Interviewer: What is the target?

Designer: It is a DnaB-like helicase N-terminal domain-containing protein from Gammaproteobacteria, possibly just one domain of it. The binder is a nanobody.

Interviewer: The target sequence is: MSASPLESMPNSLSAEQAVLGGLMLDNCRWDEVADRIVADDFYTSAHREIFSEMERLLSHGKPIDLITLAEALEQNGKLERAGGFAYLAEMSKNTPSAANICAYADIVRERAVVREMISVANEIAEAGYAQDGRGSNELLDMAC

The starting nanobody is: EVQLVESGGGLVQAGGSLRLSCVASGITISNHLMAWYRQPPGNERDWVATIILSVTSYADSVKGRFTVSRDNAKNTLYLQMNSLEPEDTATYYCWDGDNEIWGQGTLVTVSS

Backbone model:
């Protein structure tokens, strides 16, 4: 009966920060991280913007650190959407190592998968209540 | 429904202060990237300040004069504006970067 419409979706912001900060520390870990996650797996808009810019730079062989990443985001007009230079600096400072970056990337991915499952479940529930001409087979296909 | 509603704008003399509020409904903003933008008359919307978790940042033109803050218990974003100048005249907008939504804006007019 009672809903919790204001409750946050599953996420781990500390794991997300550790992945992004870790990539700034050790660019060589890019391929391992990119095999595990995509930008849309990040919960916050700022982290999606940061990862997308890292993807653009690193996939084209351009190394990054705090300064070059911030400059690239500024040139694209996205630095504010990424949380600003102060946020990038804080994230870099709070990430002492990239040693566990793949474990953190797996956490980011796991939370994103659960969020997608919740989103699909909500769509199925809404479609069922609306009875908008979809048959039971179409609703079951959404569940898969 | 997710909404952001700004308030606190008005007419103030140069050197004065105002505090803007942005009340969020339909979402909890505590973990969101939140920002203030402003649109001076006849100009584009300019970034003013950003808050994400406990980290804040400011446009150079407002550093030291403006303070962004968030009260999670009231689900409200604030902009404290001090030492106002006529150049600060604009419509001020609250933005939730995680949901990509804007408030309706609140007009601030700073007279000389």
């Amino acid at each position: 009966m009672s809903a919790s419409p204001l409750e946050s979706m599953p996420n781990s912001l500390s794991a997300e920060q550790a992945v992004l900060g870790g990539l700034m520390l050790d660019n060589c870990r890019w391929d391992e991280v990119a095999d595990r996650i995509v930008a849309d797996d990040f919960y916050t808009s700022a982290h999606r913007e940061i990862f997308s810019e890292m993807e653009r730079l690193l996939s084209h062989g351009k190394p990054i650190d705090l300064i070059t990443l911030a400059e690239a985001l500024e040139q694209n007009g996205k630095l504010e959407r990424a949380g600003g230079f102060a946020y990038l600096a804080e994230m870099s400072k709070n990430t002492p190592s990239a040693a566990n970056i793949c474990a953190y990337a797996d956490i980011v991915r796991e939370r994103a998968v659960v969020r997608e499952m919740i989103s699909v479940a909500n769509e199925i529930a809404e479609a069922g209540y609306a009875q908008d001409g979809r048959g039971s087979n179409e609703l079951l296909d959404m569940a898969c | 429904e997710v909404q952001l509603v700004e308030s606190g704008g008005g007419l103030v003399q140069a050197g004065g202060s105002l505090r803007l509020s942005c009340v969020a409904s339909g979402i909890t903003i505590s973990n969101h990237l939140m920002a203030w933008y402003r649109q001076p008359p006849g100009n584009e919307r300019d970034w003013v300040a950003t808050i994400i978790l406990s980290v804040t940042s400011y446009a150079d033109s407002v550093k030291g004069r403006f303070t962004v803050s968030r009260d999670n218990a009231k689900n409200t974003l604030y902009l404290q504006m001090n030492s106002l100048e006529p150049e600060d005249t604009a419509t001020y907008y609250c933005w939730d970067g995680d949901n990509e939504i804007w408030g309706q804006g609140t007009l601030v007019t700073v007279s000389s």

Where do they meet?

Designer: On a patch of helices and loops. The nanobody's CDR1 lies against target Leu6 and Leu13, CDR2 against Leu13, Ala86, Tyr87 and Glu90, and CDR3 against Thr44, Ser45 and Arg81. Numbering is sequential along each chain, not an antibody scheme, and all mutations are in the nanobody. Every structure here is predicted, and every outcome is computed from those structures rather than measured.

Interviewer: What does Gly97Gln do in CDR3?

Designer: Predicted binding is greatly improved. Glycine offers only a backbone hydrogen bond to target Ser45. Glutamine bonds to Ser45 and also reaches target Arg81, packing against it and hydrogen-bonding to its backbone. That bridge probably outweighs the loss of binder Leu33's packing on Arg81. This becomes the best design so far.

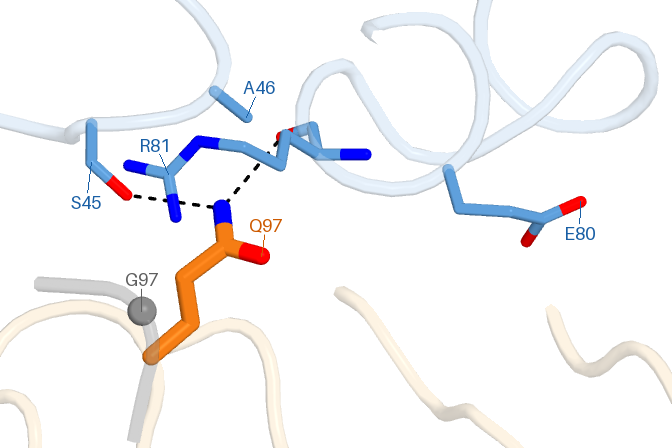
Gly97Gln near target Ser45 and Arg81, with the old side chain gray, the new one orange and target residues blue. The close-ups each come from a single predicted structure, whose polar contacts are dashed; the description keeps to bonds found in a majority of the models.

Interviewer: And adding Gly26Ser + Ile27Pro + Leu53Val?

Designer: The variant ranks higher, and all three carry forward. In CDR2, Val53 settles against target Leu13, which leucine only grazed. The CDR1 positions 26 and 27 remain marginal, while binder Asp98 shifts its packing from target Thr44 to Ser45. A snugger hydrophobic fit may contribute, but no mutation is isolated.

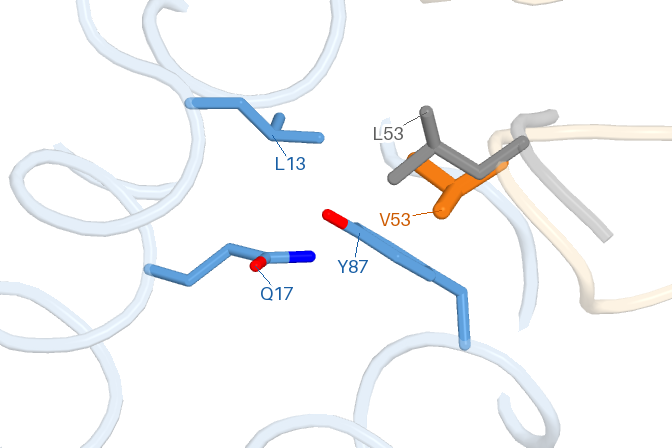
Leu53Val beside target Leu13, Gln17 and Tyr87.

Interviewer: How about Ile52Leu + Asp98Glu?

Designer: That ranks far lower. Leu52 keeps target Tyr87 and adds His47 and a backbone hydrogen bond to Gln17, while the longer Glu98 forms a salt bridge with target Arg48. But the pose shifts, and binder Val55 leaves target Ala86. The new contacts may come at the expense of the overall fit.

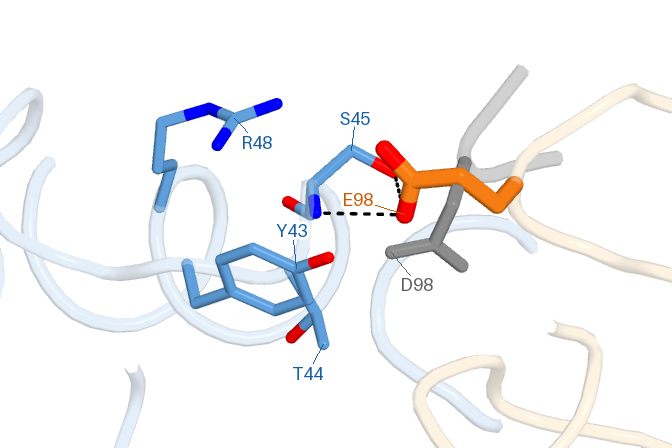
Asp98Glu with target Thr44, Ser45 and Arg48.

Interviewer: What happens with Thr28His + Asp98Val?

Designer: Predicted binding is sharply reduced, and no reliable pose emerges. In the best design so far, Thr28 rests on target Ser8 and Asp98 hydrogen-bonds to the Ser45 backbone. Valine's side chain cannot make that bond, a plausible cost, though histidine could also be responsible.

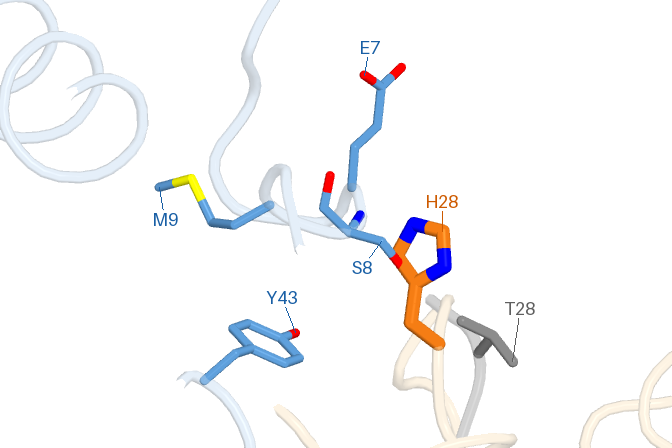
Thr28His, laid onto the earlier pose, near target Glu7, Ser8 and Tyr43.

Interviewer: And Val53Phe + Glu100Gln?

Designer: A large predicted loss. Phe53 packs against target Tyr87 as well as Leu13, but in CDR3 the neutral Gln100 gives up glutamate's salt bridge to target Arg81 and finds no steady partner. The missing charge is a likely cause, although the bulky ring may share the blame.

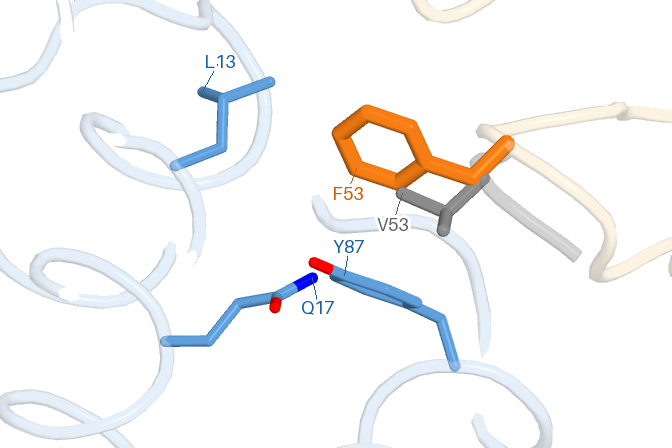
Val53Phe among target Leu13, Gln17 and Tyr87.

Interviewer: What about Gln97Tyr alone?

Designer: It ranks far worse. Tyrosine lies against target Glu80 and Arg81 but loses glutamine's hydrogen bonds to Ser45 and the Arg81 backbone. Packing alone apparently cannot replace a well-placed amide.

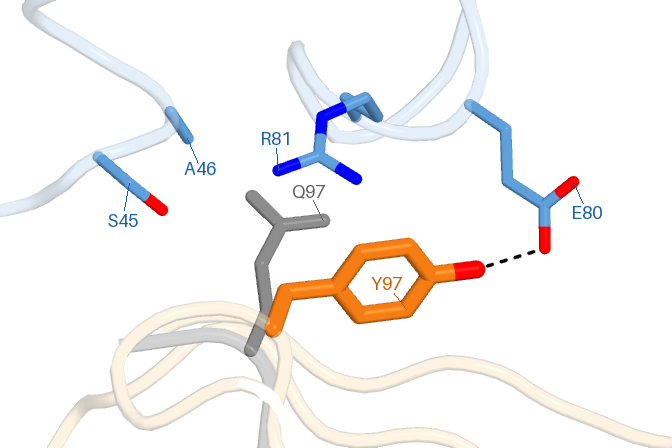
Gln97Tyr with target Ser45, Glu80 and Arg81.

Interviewer: And Pro27Leu?

Designer: Predicted binding is essentially unchanged. Proline just brushes target Glu7, and leucine just brushes Leu6, so this position seems to contribute little here. Binder Ile52 picks up packing on target Gly83 without evident benefit, and proline stays.

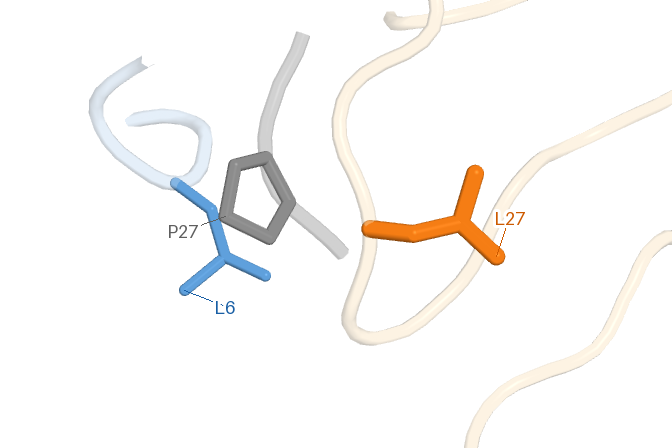
Pro27Leu near target Leu6, with the old binder laid onto the new pose.

Interviewer: How does Gln97Asn fare?

Designer: It is expected to hurt badly. Asparagine has the same amide on a chain one carbon shorter. It still hydrogen-bonds to target Ser45 but no longer engages Arg81, and binder Leu33's renewed packing there does not compensate. Reach seems to matter as much as chemistry.

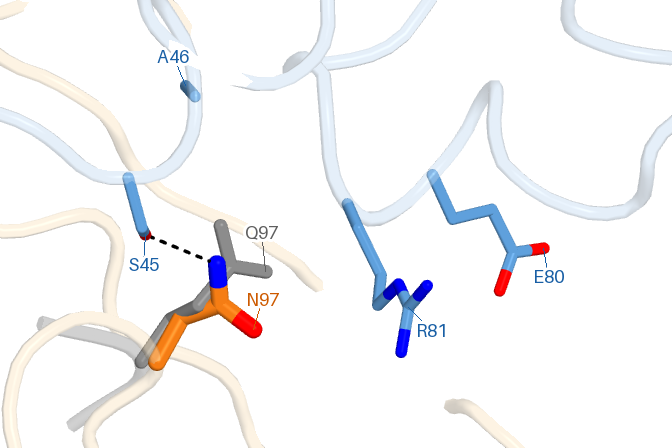
Gln97Asn with target Ser45, Ala46 and Arg81.

Interviewer: What about Ser26Trp + Thr28Asn + Gln97Glu?

Designer: The variant ranks much lower, with no dependable model of the complex. Glutamate has glutamine's length but cannot donate a hydrogen bond to the backbone of target Arg81. That could matter, as could the CDR1 changes beside target Leu6 and Ser8.

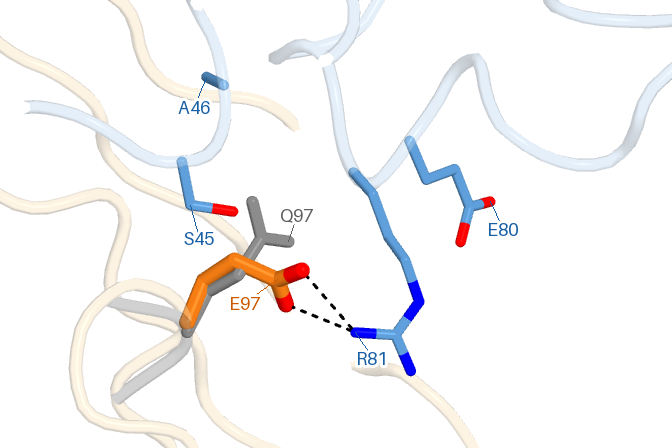
Gln97Glu beside target Ser45, Glu80 and Arg81.

Interviewer: And Ser26Arg + Pro27Leu + Asp98Gly + Glu100Asp?

Designer: Predicted binding is greatly reduced, and the nanobody's placement is uncertain. Glycine removes the side chain that meets target Ser45, and Asp100 may be too short for the Arg81 salt bridge. Leu27 was neutral alone, so suspicion falls on the other mutations.

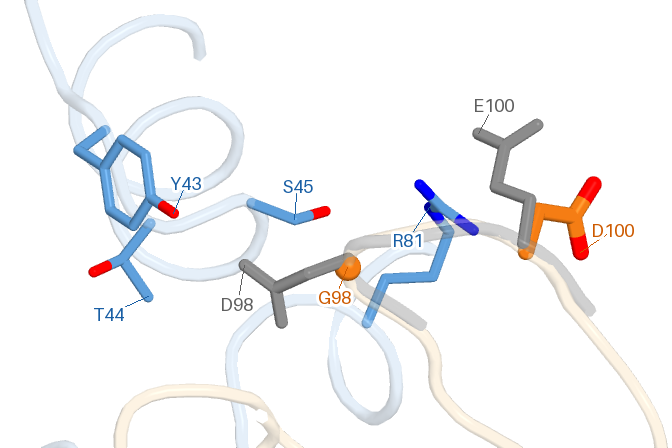
Asp98Gly + Glu100Asp, laid onto the earlier pose, near target Ser45 and Arg81.

Interviewer: What does Thr28His + Asn31Tyr + Leu33Phe + Ile52Phe give?

Designer: A heavy predicted loss, without a trustworthy pose. Each puts a ring where a smaller side chain meets the target: Thr28 at Ser8, Asn31 at Leu13, Leu33 lightly near Arg81, and Ile52 at Tyr87. Crowding is plausible but cannot be assigned to one position.

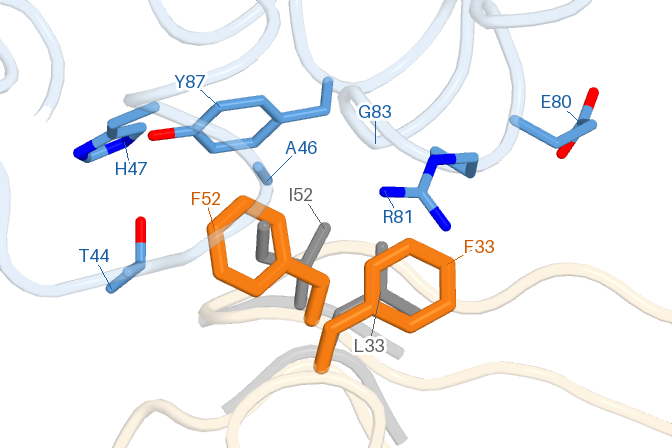
Ile52Phe + Leu33Phe near target Ala46, Arg81 and Tyr87.

Interviewer: And Leu33Ile + Gln97Val?

Designer: That ranks far worse, and no pose is convincing. Leu33 only skims the target, whereas Gln97 links target Ser45 and Arg81. Short, nonpolar valine cannot supply that link, making it the likelier cause.

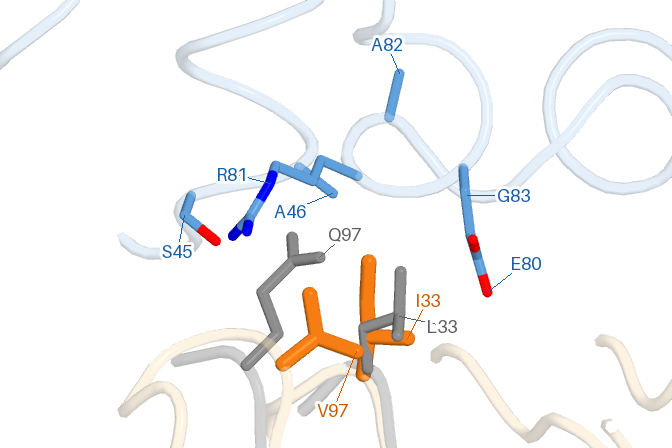
Leu33Ile + Gln97Val with target Ser45, Ala46 and Arg81.

Interviewer: How about Ser26Gly + Asp98Asn?

Designer: Predicted binding is improved, giving a new best design so far. Position 26 returns to glycine and still only grazes target Leu6. Asparagine, unlike aspartate, can donate side-chain hydrogen bonds as well as accept them. Asn98 keeps the bond to the target's Ser45 backbone, adds bonds to Ser45 itself and the Tyr43 backbone, and packs on Thr44.

CDR1 engages further too: Pro27 with target Ser8, Asn31 with Thr44, and His32 with Tyr43. This polar network probably explains the gain, though Asn98 is not tested alone.

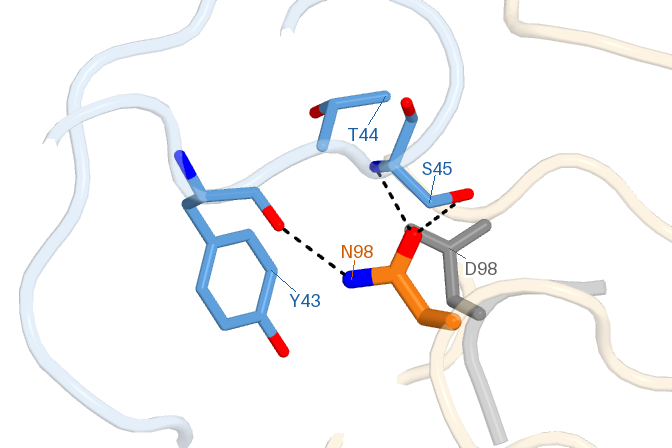
Asp98Asn beside target Tyr43, Thr44 and Ser45.

Interviewer: From there, what about Gly26Gln + Pro27Leu + Leu33Ile + Val53His?

Designer: It ranks much worse and yields no reliable complex. Pro27's packing on target Ser8 is at stake, and a larger, polar histidine replaces the valine against target Leu13. Either might matter, but the cause is unresolved.

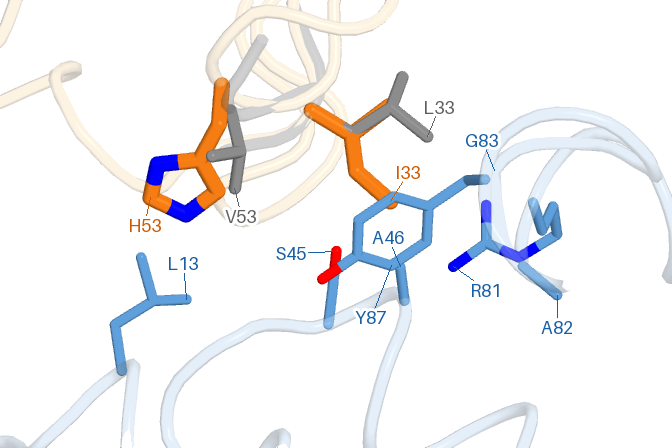
Val53His + Leu33Ile, laid onto the earlier pose, near target Leu13, Arg81 and Tyr87.

Interviewer: And Pro27Leu + Thr28Ile + Asn31His + Val53Ala?

Designer: A predicted gain, and all four are kept. Ile28 packs against target Leu6 and Ser8, which threonine only brushed. His31 preserves asparagine's contacts, packing on target Leu13 and hydrogen-bonding to Asn11 and, through the backbone, Thr44.

There are losses too. Leu27 has no steady contact, Ala53 loosens from Leu13, and Asn98 stops packing on Thr44. Gln97 loses its Ser45 hydrogen bond but retains the one to Arg81. The hydrophobic contact at 28 may offset all this, though the credit belongs to the group.

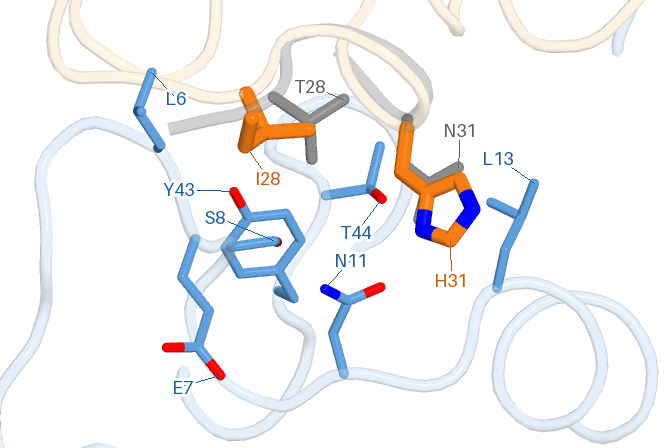
Asn31His + Thr28Ile near target Leu6, Ser8, Asn11 and Leu13.

Interviewer: What about Gly26Tyr + Ile28Pro + Leu33Phe + Asn98Met?

Designer: The combination is expected to hurt greatly, and its pose is unresolved. Methionine lacks the amide that bonds to target Tyr43 and Ser45, and proline could disturb CDR1 beside target Leu6. The added rings may also contribute.

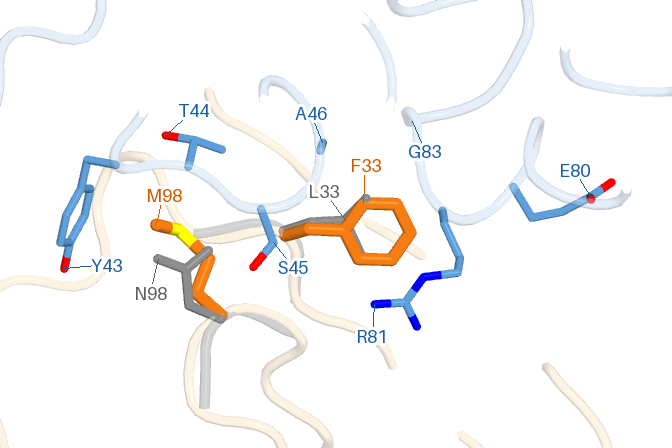
Asn98Met + Leu33Phe, laid onto the earlier pose, near target Tyr43, Ser45 and Arg81.

Interviewer: And Ile28Thr + His32Asp + Gln97Gly + Asn98Asp?

Designer: That ranks far lower, with no credible placement. Three positions revert to their starting residues, and Asp32 removes the histidine that packs against and hydrogen-bonds to target Tyr43. Several supports change together, so their shares are unknown.

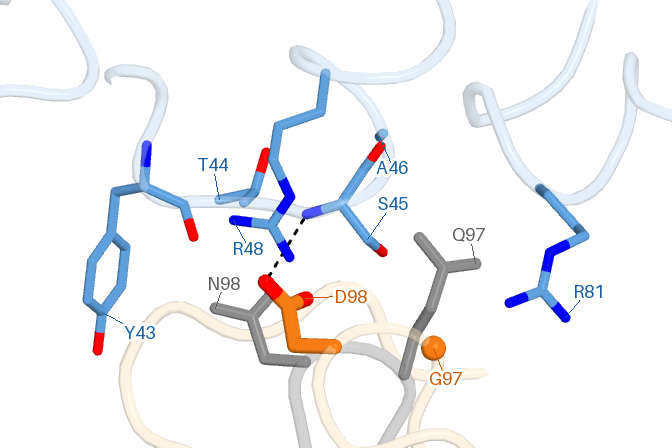
Asn98Asp + Gln97Gly with target Tyr43, Ser45 and Arg81.

Interviewer: What about just Ile28Thr + Gln97Gly?

Designer: Predicted binding is strongly reduced. Thr28 packs on target Glu7 and Ser8 but loses Leu6. Gly97 makes a backbone hydrogen bond to target Ser45 and loses Arg81. Since glutamine alone gave a large predicted gain over glycine, its removal probably accounts for much of the drop.

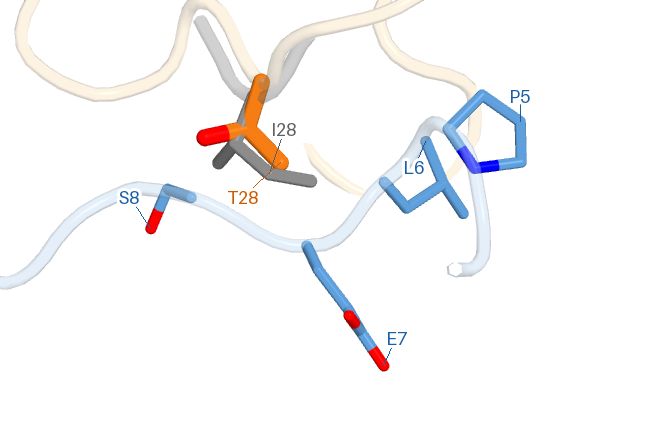
Ile28Thr beside target Leu6, Glu7 and Ser8.

Interviewer: Which design is best overall?

Designer: The one carrying Ile27Leu + Thr28Ile + Asn31His + Leu53Ala + Gly97Gln + Asp98Asn relative to the start. It ranks far higher than the starting nanobody, and its predicted interface is confident.

Its sequence is: EVQLVESGGGLVQAGGSLRLSCVASGLIISHHLMAWYRQPPGNERDWVATIIASVTSYADSVKGRFTVSRDNAKNTLYLQMNSLEPEDTATYYCWDQNNEIWGQGTLVTVSS

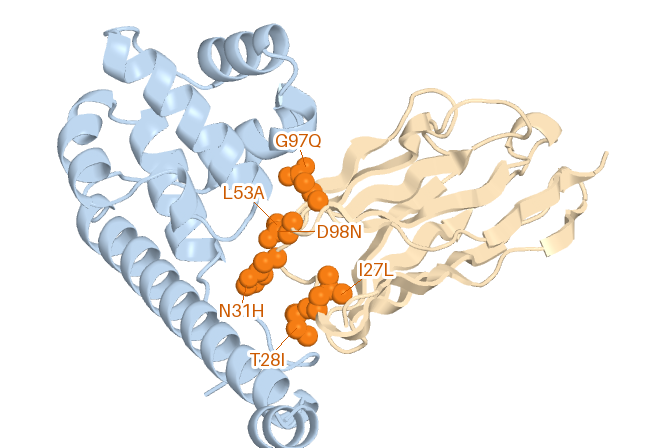
The whole final complex, with the target pale blue, the binder pale orange and side chains that differ from the start as orange spheres.

Interviewer: So what does this target want from a binder?

Designer: The predictions favor precise polar contacts from CDR3. The clearest case is glutamine at 97, long enough to hydrogen-bond to the backbone of target Arg81. With less direct evidence, they favor asparagine at 98 for target Tyr43 and Ser45, and glutamate at 100 for the Arg81 salt bridge.

In CDR1, the favored design has hydrophobic Ile28 against target Leu6 and Ser8, His31 at Asn11 and Leu13, and His32 at Tyr43. In CDR2, aliphatic Ile52 and Val55 cover target Tyr87, with Val55 also meeting Ala86 and Glu90. Position 53 accommodates small nonpolar residues, and 27 accepts proline or leucine.

The predictions argue against shortening Gln97 or replacing it with tyrosine. More tentatively, because these changes come in combinations, they disfavor nonpolar residues at 98, losing the charge at 100, and bulky rings at 33, 52 or 53. Extra contacts are not expected to make up for disturbing the pose or the hold on Arg81.